# A nanobody against an MmcQ/YjbR family protein

Our target is an MmcQ/YjbR family DNA-binding protein from a Chloroflexota bacterium. The site spans helices that mix hydrophobic and charged side chains, together with neighbouring loops and a proline-rich tail.

Target sequence: MTVEDAARLALALPEVNEGTRFGHRTWFVAGQGFAWERPLSKADVRRLGGEPPPEGPLLAVRVANLEEKEVLMMDPPHGFFDIEHFRGYPAVLVRLQLVDEDLLKMALVEAWHACAPPSLAAVAPPRPLRREG

Starting nanobody: QVQLVESGGGLVQPGGSLRLSCVDSRSNFGVYVKNWYRQAPGKERELVAALRPLGNTEYADSVKGRFTISRDNAKNTVYLQMRDLKPEDTAVYYCNLLDLFGPYETPWGQGTQVTVSS

Predicted complex (target, then binder):
């Protein structure tokens, strides 16, 4: 997947808009940044302890809380990883080159739920059934 | 036409157990937010349990520790395992599998009746 794919999918979620934070594309739900481009800083790379830095674009995505992050990271999907800068913060990184559309959708839905206001997130927006035809 | 098929309801004594199932034939089942709702006579429909795509769960306070939501993505099926059932759990139970990327809500099924009485 690409950053443009992430943008398209994020903007398809309810009440999402795109902006920037700290010079990086960021997607917001009701003013809360739930996903953003997050290249590794030089400090992040140094903290990898000599491992080669991941190639390609990185997307940060929110997780609901630290407990859910811990569960996710016990057996993470391929392309999901954490960094020291995110210690104690409910977010993870996604290597966009290693994920398909379905996995990226799953990550974005999870992140959106983590940040959406309770009235928006408590019920996936219930609308009357509409019949097309 | 999309149809959700709830099953597994019935009459059970207090303290008993039931397992509800919901099958959805749509191709993106893994991405959906899976929900179970219930509606008792004269009451509004309430969220009972939710399962998010990466496996995180939420429960109404009244069922925490007694109910467990789960899924089998290969069978396009979501489950609600109910244990230690109480008379106040008596309701019609509905599943709702929501595609947040779609322009339409998943239609409500017929539901499955759960009756807890001695």
């Amino acid at each position: 997947m690409t950053v443009e794919d992430a943008a398209r999918l994020a903007l398809a979620l309810p009440e999402v808009n795109e902006g920037t934070r700290f010079g990086h594309r960021t997607w917001f739900v009701a003013g809360q940044g739930f996903a953003w481009e997050r290249p590794l800083s030089k400090a992040d790379v140094r903290r990898l302890g000599g491992e080669p830095p991941p190639e390609g674009p990185l997307l940060a995505v929110r997780v609901a809380n630290l407990e859910e992050k811990e569960v996710l990271m016990m057996d993470p999907p391929h392309g999901f990883f954490d960094i020291e800068h995110f210690r104690g913060y409910p977010a993870v990184l996604v290597r966009l080159q290693l994920v398909d559309e379905d996995l990226l959708k799953m990550a974005l839905v999870e992140a959106w739920h983590a940040c959406a206001p309770p009235s928006l997130a408590a019920v996936a927006p219930p609308r009357p059934l509409r019949r097309e035809g | 036409q999309v149809q959700l098929v709830e099953s597994g309801g019935g009459l059970v004594q207090p303290g008993g157990s039931l397992r509800l199932s919901c099958v959805d034939s749509r191709s993106n089942f893994g991405v959906y937010v899976k929900n179970w709702y219930r509606q008792a006579p004269g009451k509004e429909r309430e969220l009972v349990a939710a399962l998010r795509p990466l496996g995180n769960t939420e429960y109404a306070d009244s069922v925490k520790g007694r109910f467990t939501i789960s899924r089998d993505n290969a069978k396009n099926t979501v489950y609600l395992q109910m244990r230690d059932l109480k008379p106040e759990d008596t309701a019609v139970y509905y599943c709702n599998l929501l595609d947040l990327f779609g322009p339409y809500e998943t239609p409500w099924g017929q539901g499955t009746q759960v009756t807890v009485s001695s």

Every structure and binding outcome here is a computer prediction, and none comes from an experiment. Numbering runs sequentially along each chain, without an antibody scheme.

At the start, the binder's CDR1 rests V31 on target K105 and M106. CDR2 sets L54 against target L72 and M106, while its R52 forms salt bridges with target E68 and E110. CDR3 lays L100 and F101 around target L13 and V109. Mutations are always in the binder, and each variant is compared with the reference, the best design so far.

## CDR1 and the edges of the site

What's the binding outcome of N28D/V31I/N56S? A predicted improvement. The larger I31 still lies on target K105 and M106, and the smaller S56 keeps a hydrogen bond to target E110. Binder G55 gains a backbone hydrogen bond to that glutamate, and L54 reaches target A107. A closer CDR2 fit may outweigh losing R52's salt bridges and placing D28 near the like-charged target D102, though no single mutation can be credited. This variant becomes the reference.

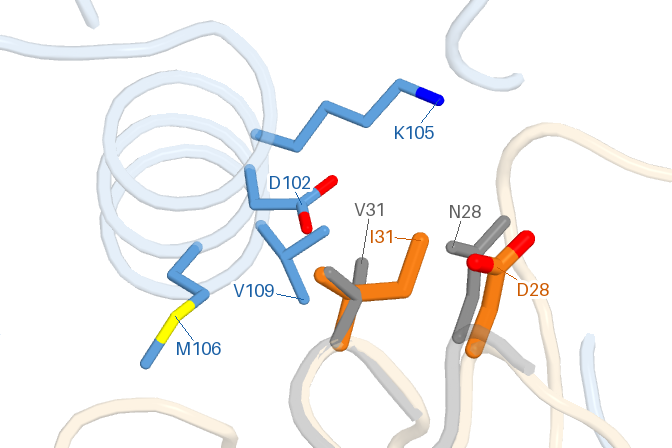
V31I and N28D beside target D102, K105 and M106, with old side chains gray, new ones orange and target residues blue. Here and below, any dashes link polar atoms that lie close in one sampled model; a bond that most other predictions lack is treated as absent in the text.

How would G30S/L98P/Y104D change the interaction with the target? The prediction is that it would hardly change. S30 grazes target M106 as glycine does, P98 brushes target V123, and D104 gives up faint contacts with the tail. These positions seem peripheral, and even losing G55's hydrogen bond and L100's contact with target V109 has little net effect. The reference stays.

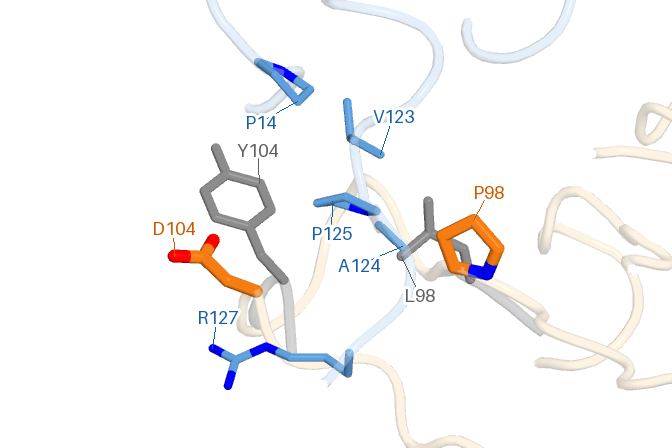
Y104D and L98P near target V123, A124 and R127.

Does G30S/E58D/E105S cost us anything in binding? No cost; predicted binding holds. S105 hydrogen-bonds to the backbone of target R127, D58 skims target H113, and binder W108 meets target P125. Losing G55's hydrogen bond may offset these gains, and the mutations are not kept.

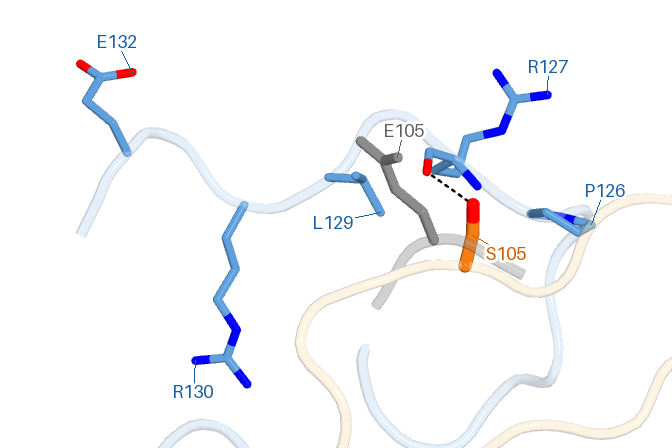
E105S beside target P126, R127 and L129.

## CDR2 and CDR3 on the helices

What happens to binding with G30D/L54I/F101L? A large predicted reduction, with no reliable placement of the binder. In the reference, L54 nestles among target L72, F80, M106 and A107, while F101 covers target L9, A12, L13, K105 and V109. Both replacements are still hydrophobic, so shape may matter, although D30 also adds a charge. We keep the reference.

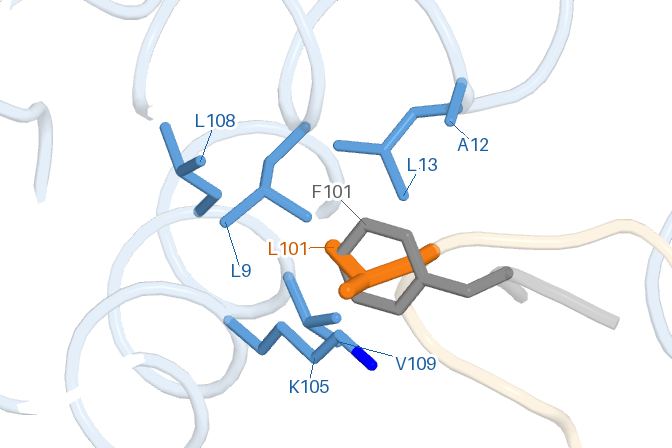
F101L laid onto the reference pose, among target L9, A12, L13 and V109.

How would R52Y/S56D/P107D change the interaction? It is predicted to weaken it greatly. Y52 preserves the hydrogen bond to target H113, and D107 gains a salt bridge with target R131. However, D56 puts a negative charge near target E68 and E110, where serine offers a neutral hydrogen bond. Repulsion plausibly outweighs the added contacts, and the variant is dropped.

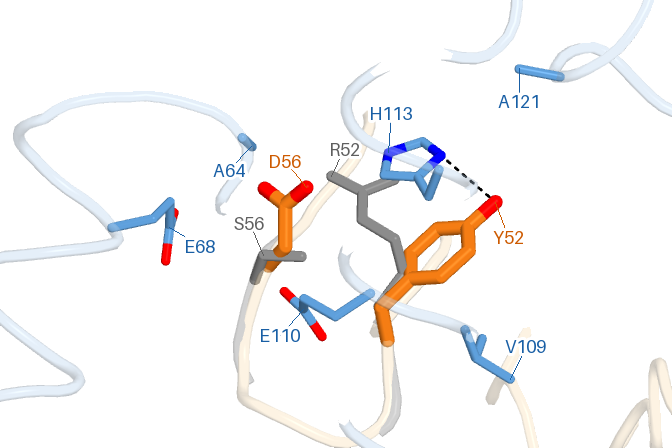
S56D and R52Y near target E68, E110 and H113.

Does P53Q/L54M/Y104Q cost us any binding? Yes, the predicted loss is large, and the complex is too uncertain to read. In the reference, which we retain, P53 lies against target M106, V109 and E110, whereas Y104 only brushes the tail. Removing a rigid proline while making its neighbour more flexible may unsettle the CDR2 turn.

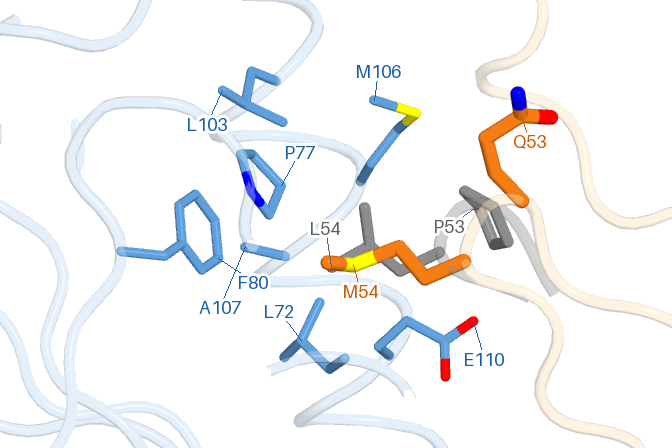
L54M and P53Q with target L72, F80, M106 and E110.

What's the outcome for binding of G30V/L54V/L100F? A steep computed drop, with no dependable pose, so nothing carries forward. Valine may fall short of target L72 and F80, which leucine reaches. Phenylalanine may crowd the space L100 occupies by target L13, P14, V109 and W112. We cannot separate these possibilities from an effect of V30.

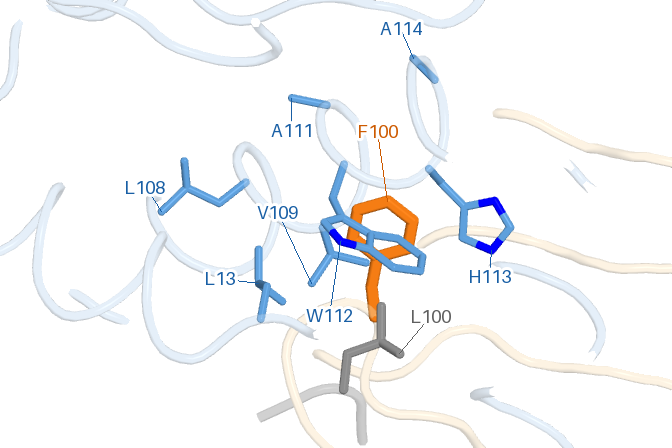
L100F laid onto the reference pose, near target L13, V109 and W112.

How would T57Q/F101M/T106L affect the interaction? We would expect a much weaker one. Q57 and L106 make only glancing contacts. M101 retains most of the ring's partners but loses target V109, as does binder L100, which now touches target H113. A flexible chain probably covers this patch less well than a broad ring, and the reference stands.

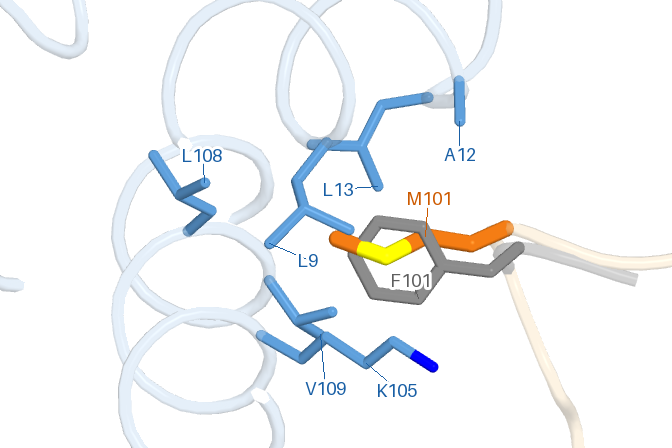
F101M among target L9, L13, K105 and V109.

Is there a binding cost to I31L/P53N/F101Y? Yes, a heavy predicted one, and no trustworthy pose emerges. The variant reshapes the side chain on target K105 and M106, removes CDR2's proline, and brings a hydroxyl to the largely nonpolar patch around target L9 and L13. Any of these could contribute, and none is kept.

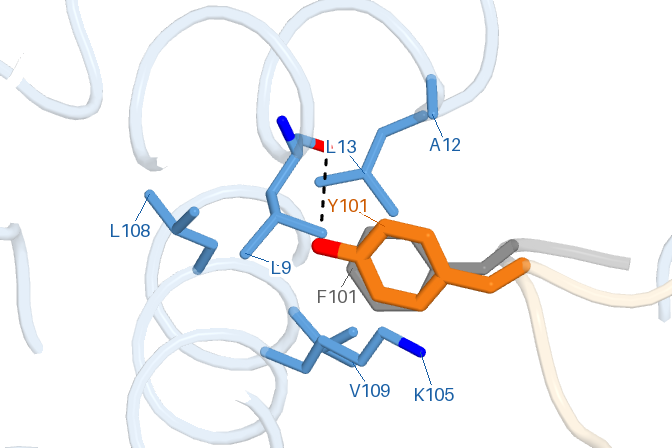
F101Y beside target L9, A12 and L13.

What does L100I/F101G/Y104E do to binding? It brings a large predicted reduction. Without a side chain, G101 only skims target A12 and L13, while I100 trades target V109 for H113 and E104 makes no lasting contact. Binder D99 gains a salt bridge with target K105, apparently too little to replace the hydrophobic packing. The reference is unchanged.

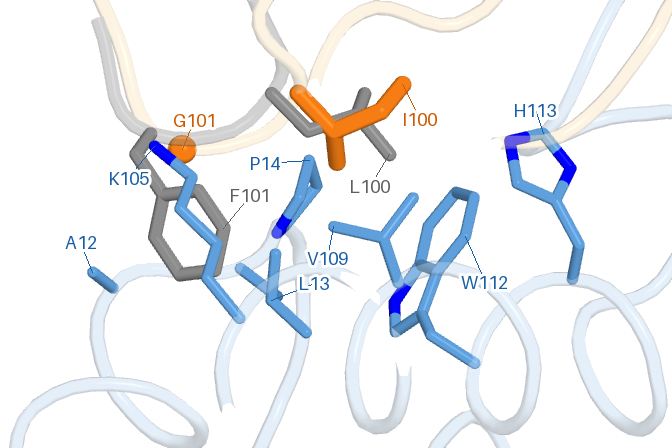
L100I and F101G with target A12, L13, V109 and W112.

## The target's tail

How would L98Y/E105L/P107D change the interaction? It likely wouldn't, according to the prediction. Y98 now lies along target A124, P125 and P126, L105 leans on target R127, and D107 grazes target R130. The original residues make little contact here, so the binder touches more of the tail without benefit, perhaps because the tail is mobile. We set this variant aside.

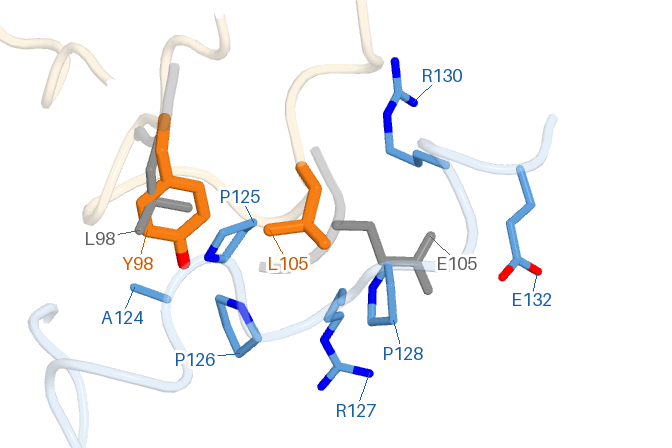
E105L and L98Y along target A124, P125, P126 and R127.

## The CDR2 pocket and its acidic rim

Does L54V/S56D/T106S cost us anything? Yes, much of the predicted binding is lost, and the binder's position is unresolved. T106 has no stable contact in the reference, so suspicion falls on CDR2: valine shortens the side chain facing target L72 and F80, and aspartate would again confront target E68 and E110. The variant is discarded.

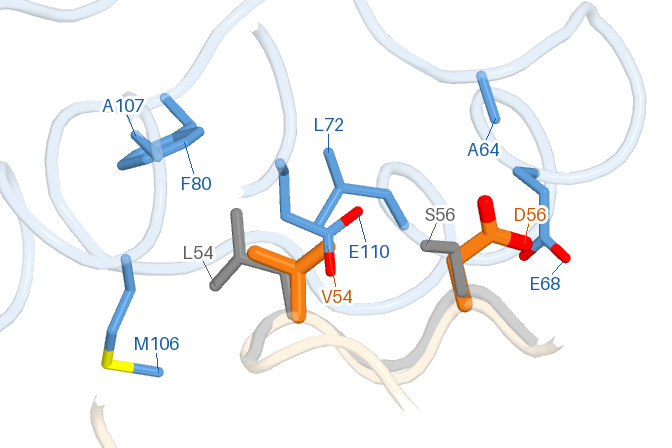
L54V and S56D laid onto the reference pose, near target E68, L72, F80 and E110.

What's the binding outcome of L54F/S56K/F101Y? A sharp predicted reduction, which the contacts do not readily explain. F54 keeps leucine's partners and adds target L103, K56 forms a salt bridge with target E68, and Y101 keeps phenylalanine's partners. Binder R52 even regains its salt bridge to target E110. Positions 55 and 56 do lose their hydrogen bonds to that glutamate, and burying tyrosine's hydroxyl could be costly. The reference stays.

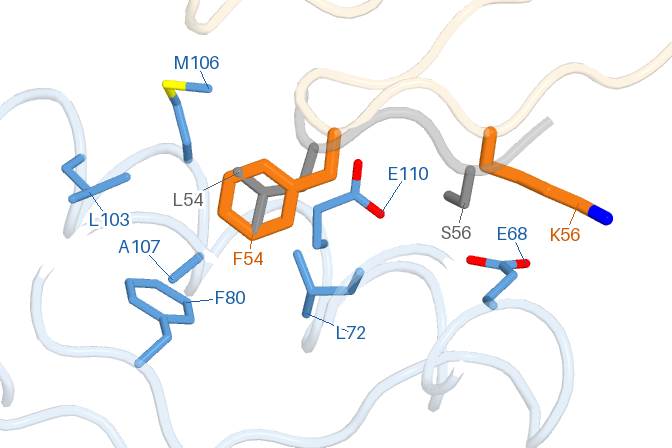
L54F and S56K with target E68, F80, L103 and E110.

## In and around CDR3

How would Y32S/D99N/G102Q change the interaction? It is predicted to strengthen it. None of these positions holds a stable target contact before or after, although binder D28 no longer sits close to target D102. The benefit may be indirect, through loop shape or reduced negative charge. All three mutations enter the new reference.

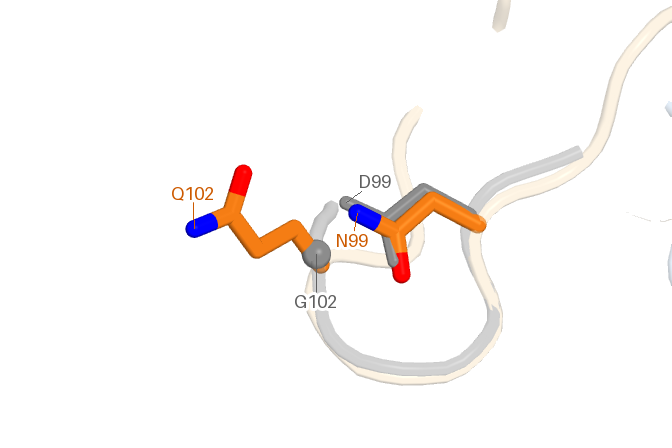
G102Q and D99N, with no target residue near enough to be drawn.

Do we give up any binding with R52E/F101S/T106I? Yes, a great deal by prediction, leaving no credible pose. In the reference, R52 rests on target E110 and H113, so glutamate there could be repelled. S101 removes the ring that covers target L9, L13 and V109, while I106 replaces only a marginal contact. These mutations are left behind.

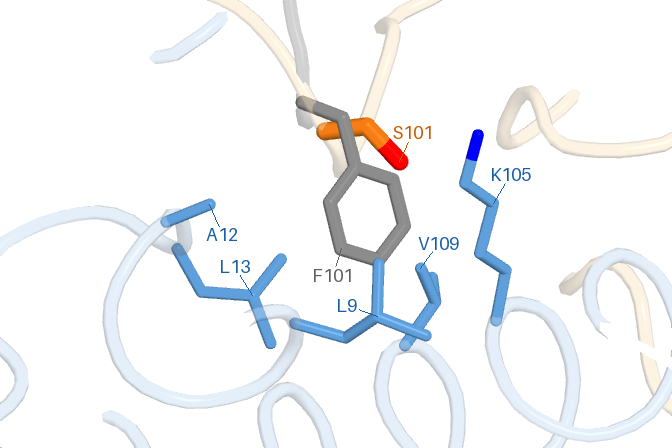
F101S laid onto the reference pose, among target L9, L13 and V109.

Where does L100M/F101L/T106W leave binding? Lower, in the prediction. M100 gains target V109 and H113 but leaves target L13. L101 gains target A12 but loses target L9 and V109, and W106 finds no lasting partner. Thinner coverage at position 101 is a plausible cause, and the reference remains.

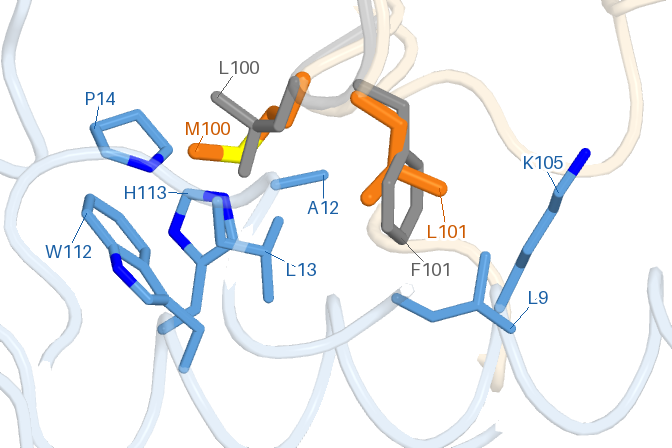
L100M and F101L near target L9, L13, W112 and H113.

## The whole interface

The best design combines N28D/V31I/N56S with Y32S/D99N/G102Q. It is predicted to bind far better than the start, with a confidently modelled interface.

Final sequence: QVQLVESGGGLVQPGGSLRLSCVDSRSDFGISVKNWYRQAPGKERELVAALRPLGSTEYADSVKGRFTISRDNAKNTVYLQMRDLKPEDTAVYYCNLLNLFQPYETPWGQGTQVTVSS

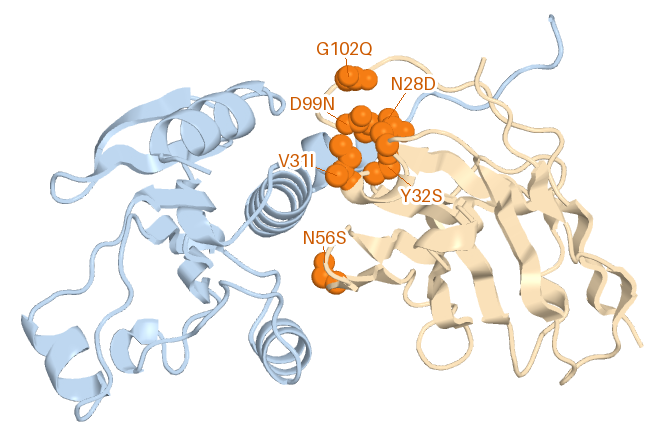
The final complex, with the target pale blue, the binder pale orange and side chains that differ from the start as orange spheres.

Because the mutations come in groups, preferences at single positions are inferences. The predictions favor two hydrophobic anchors. In CDR2, a rigid P53 and a leucine at 54 sit on the target's M106 helix, with the leucine reaching target F80. In CDR3, L100 meets target L13, P14 and W112, and the nonpolar ring of F101 covers target L9, L13, K105 and V109. Every variant that alters any of these four binder residues fares worse, even with conservative replacements.

Around the anchors, the predictions favor an aliphatic residue at 31 against target M106, arginine at 52 beside target E110 and H113, and a small, neutral G55 and S56 that hydrogen-bond to target E110. Extra contacts with the tail bring no evident gain. The changes to avoid are a charge at 56, an acid at 52, and any reshaping or added polarity at the anchors.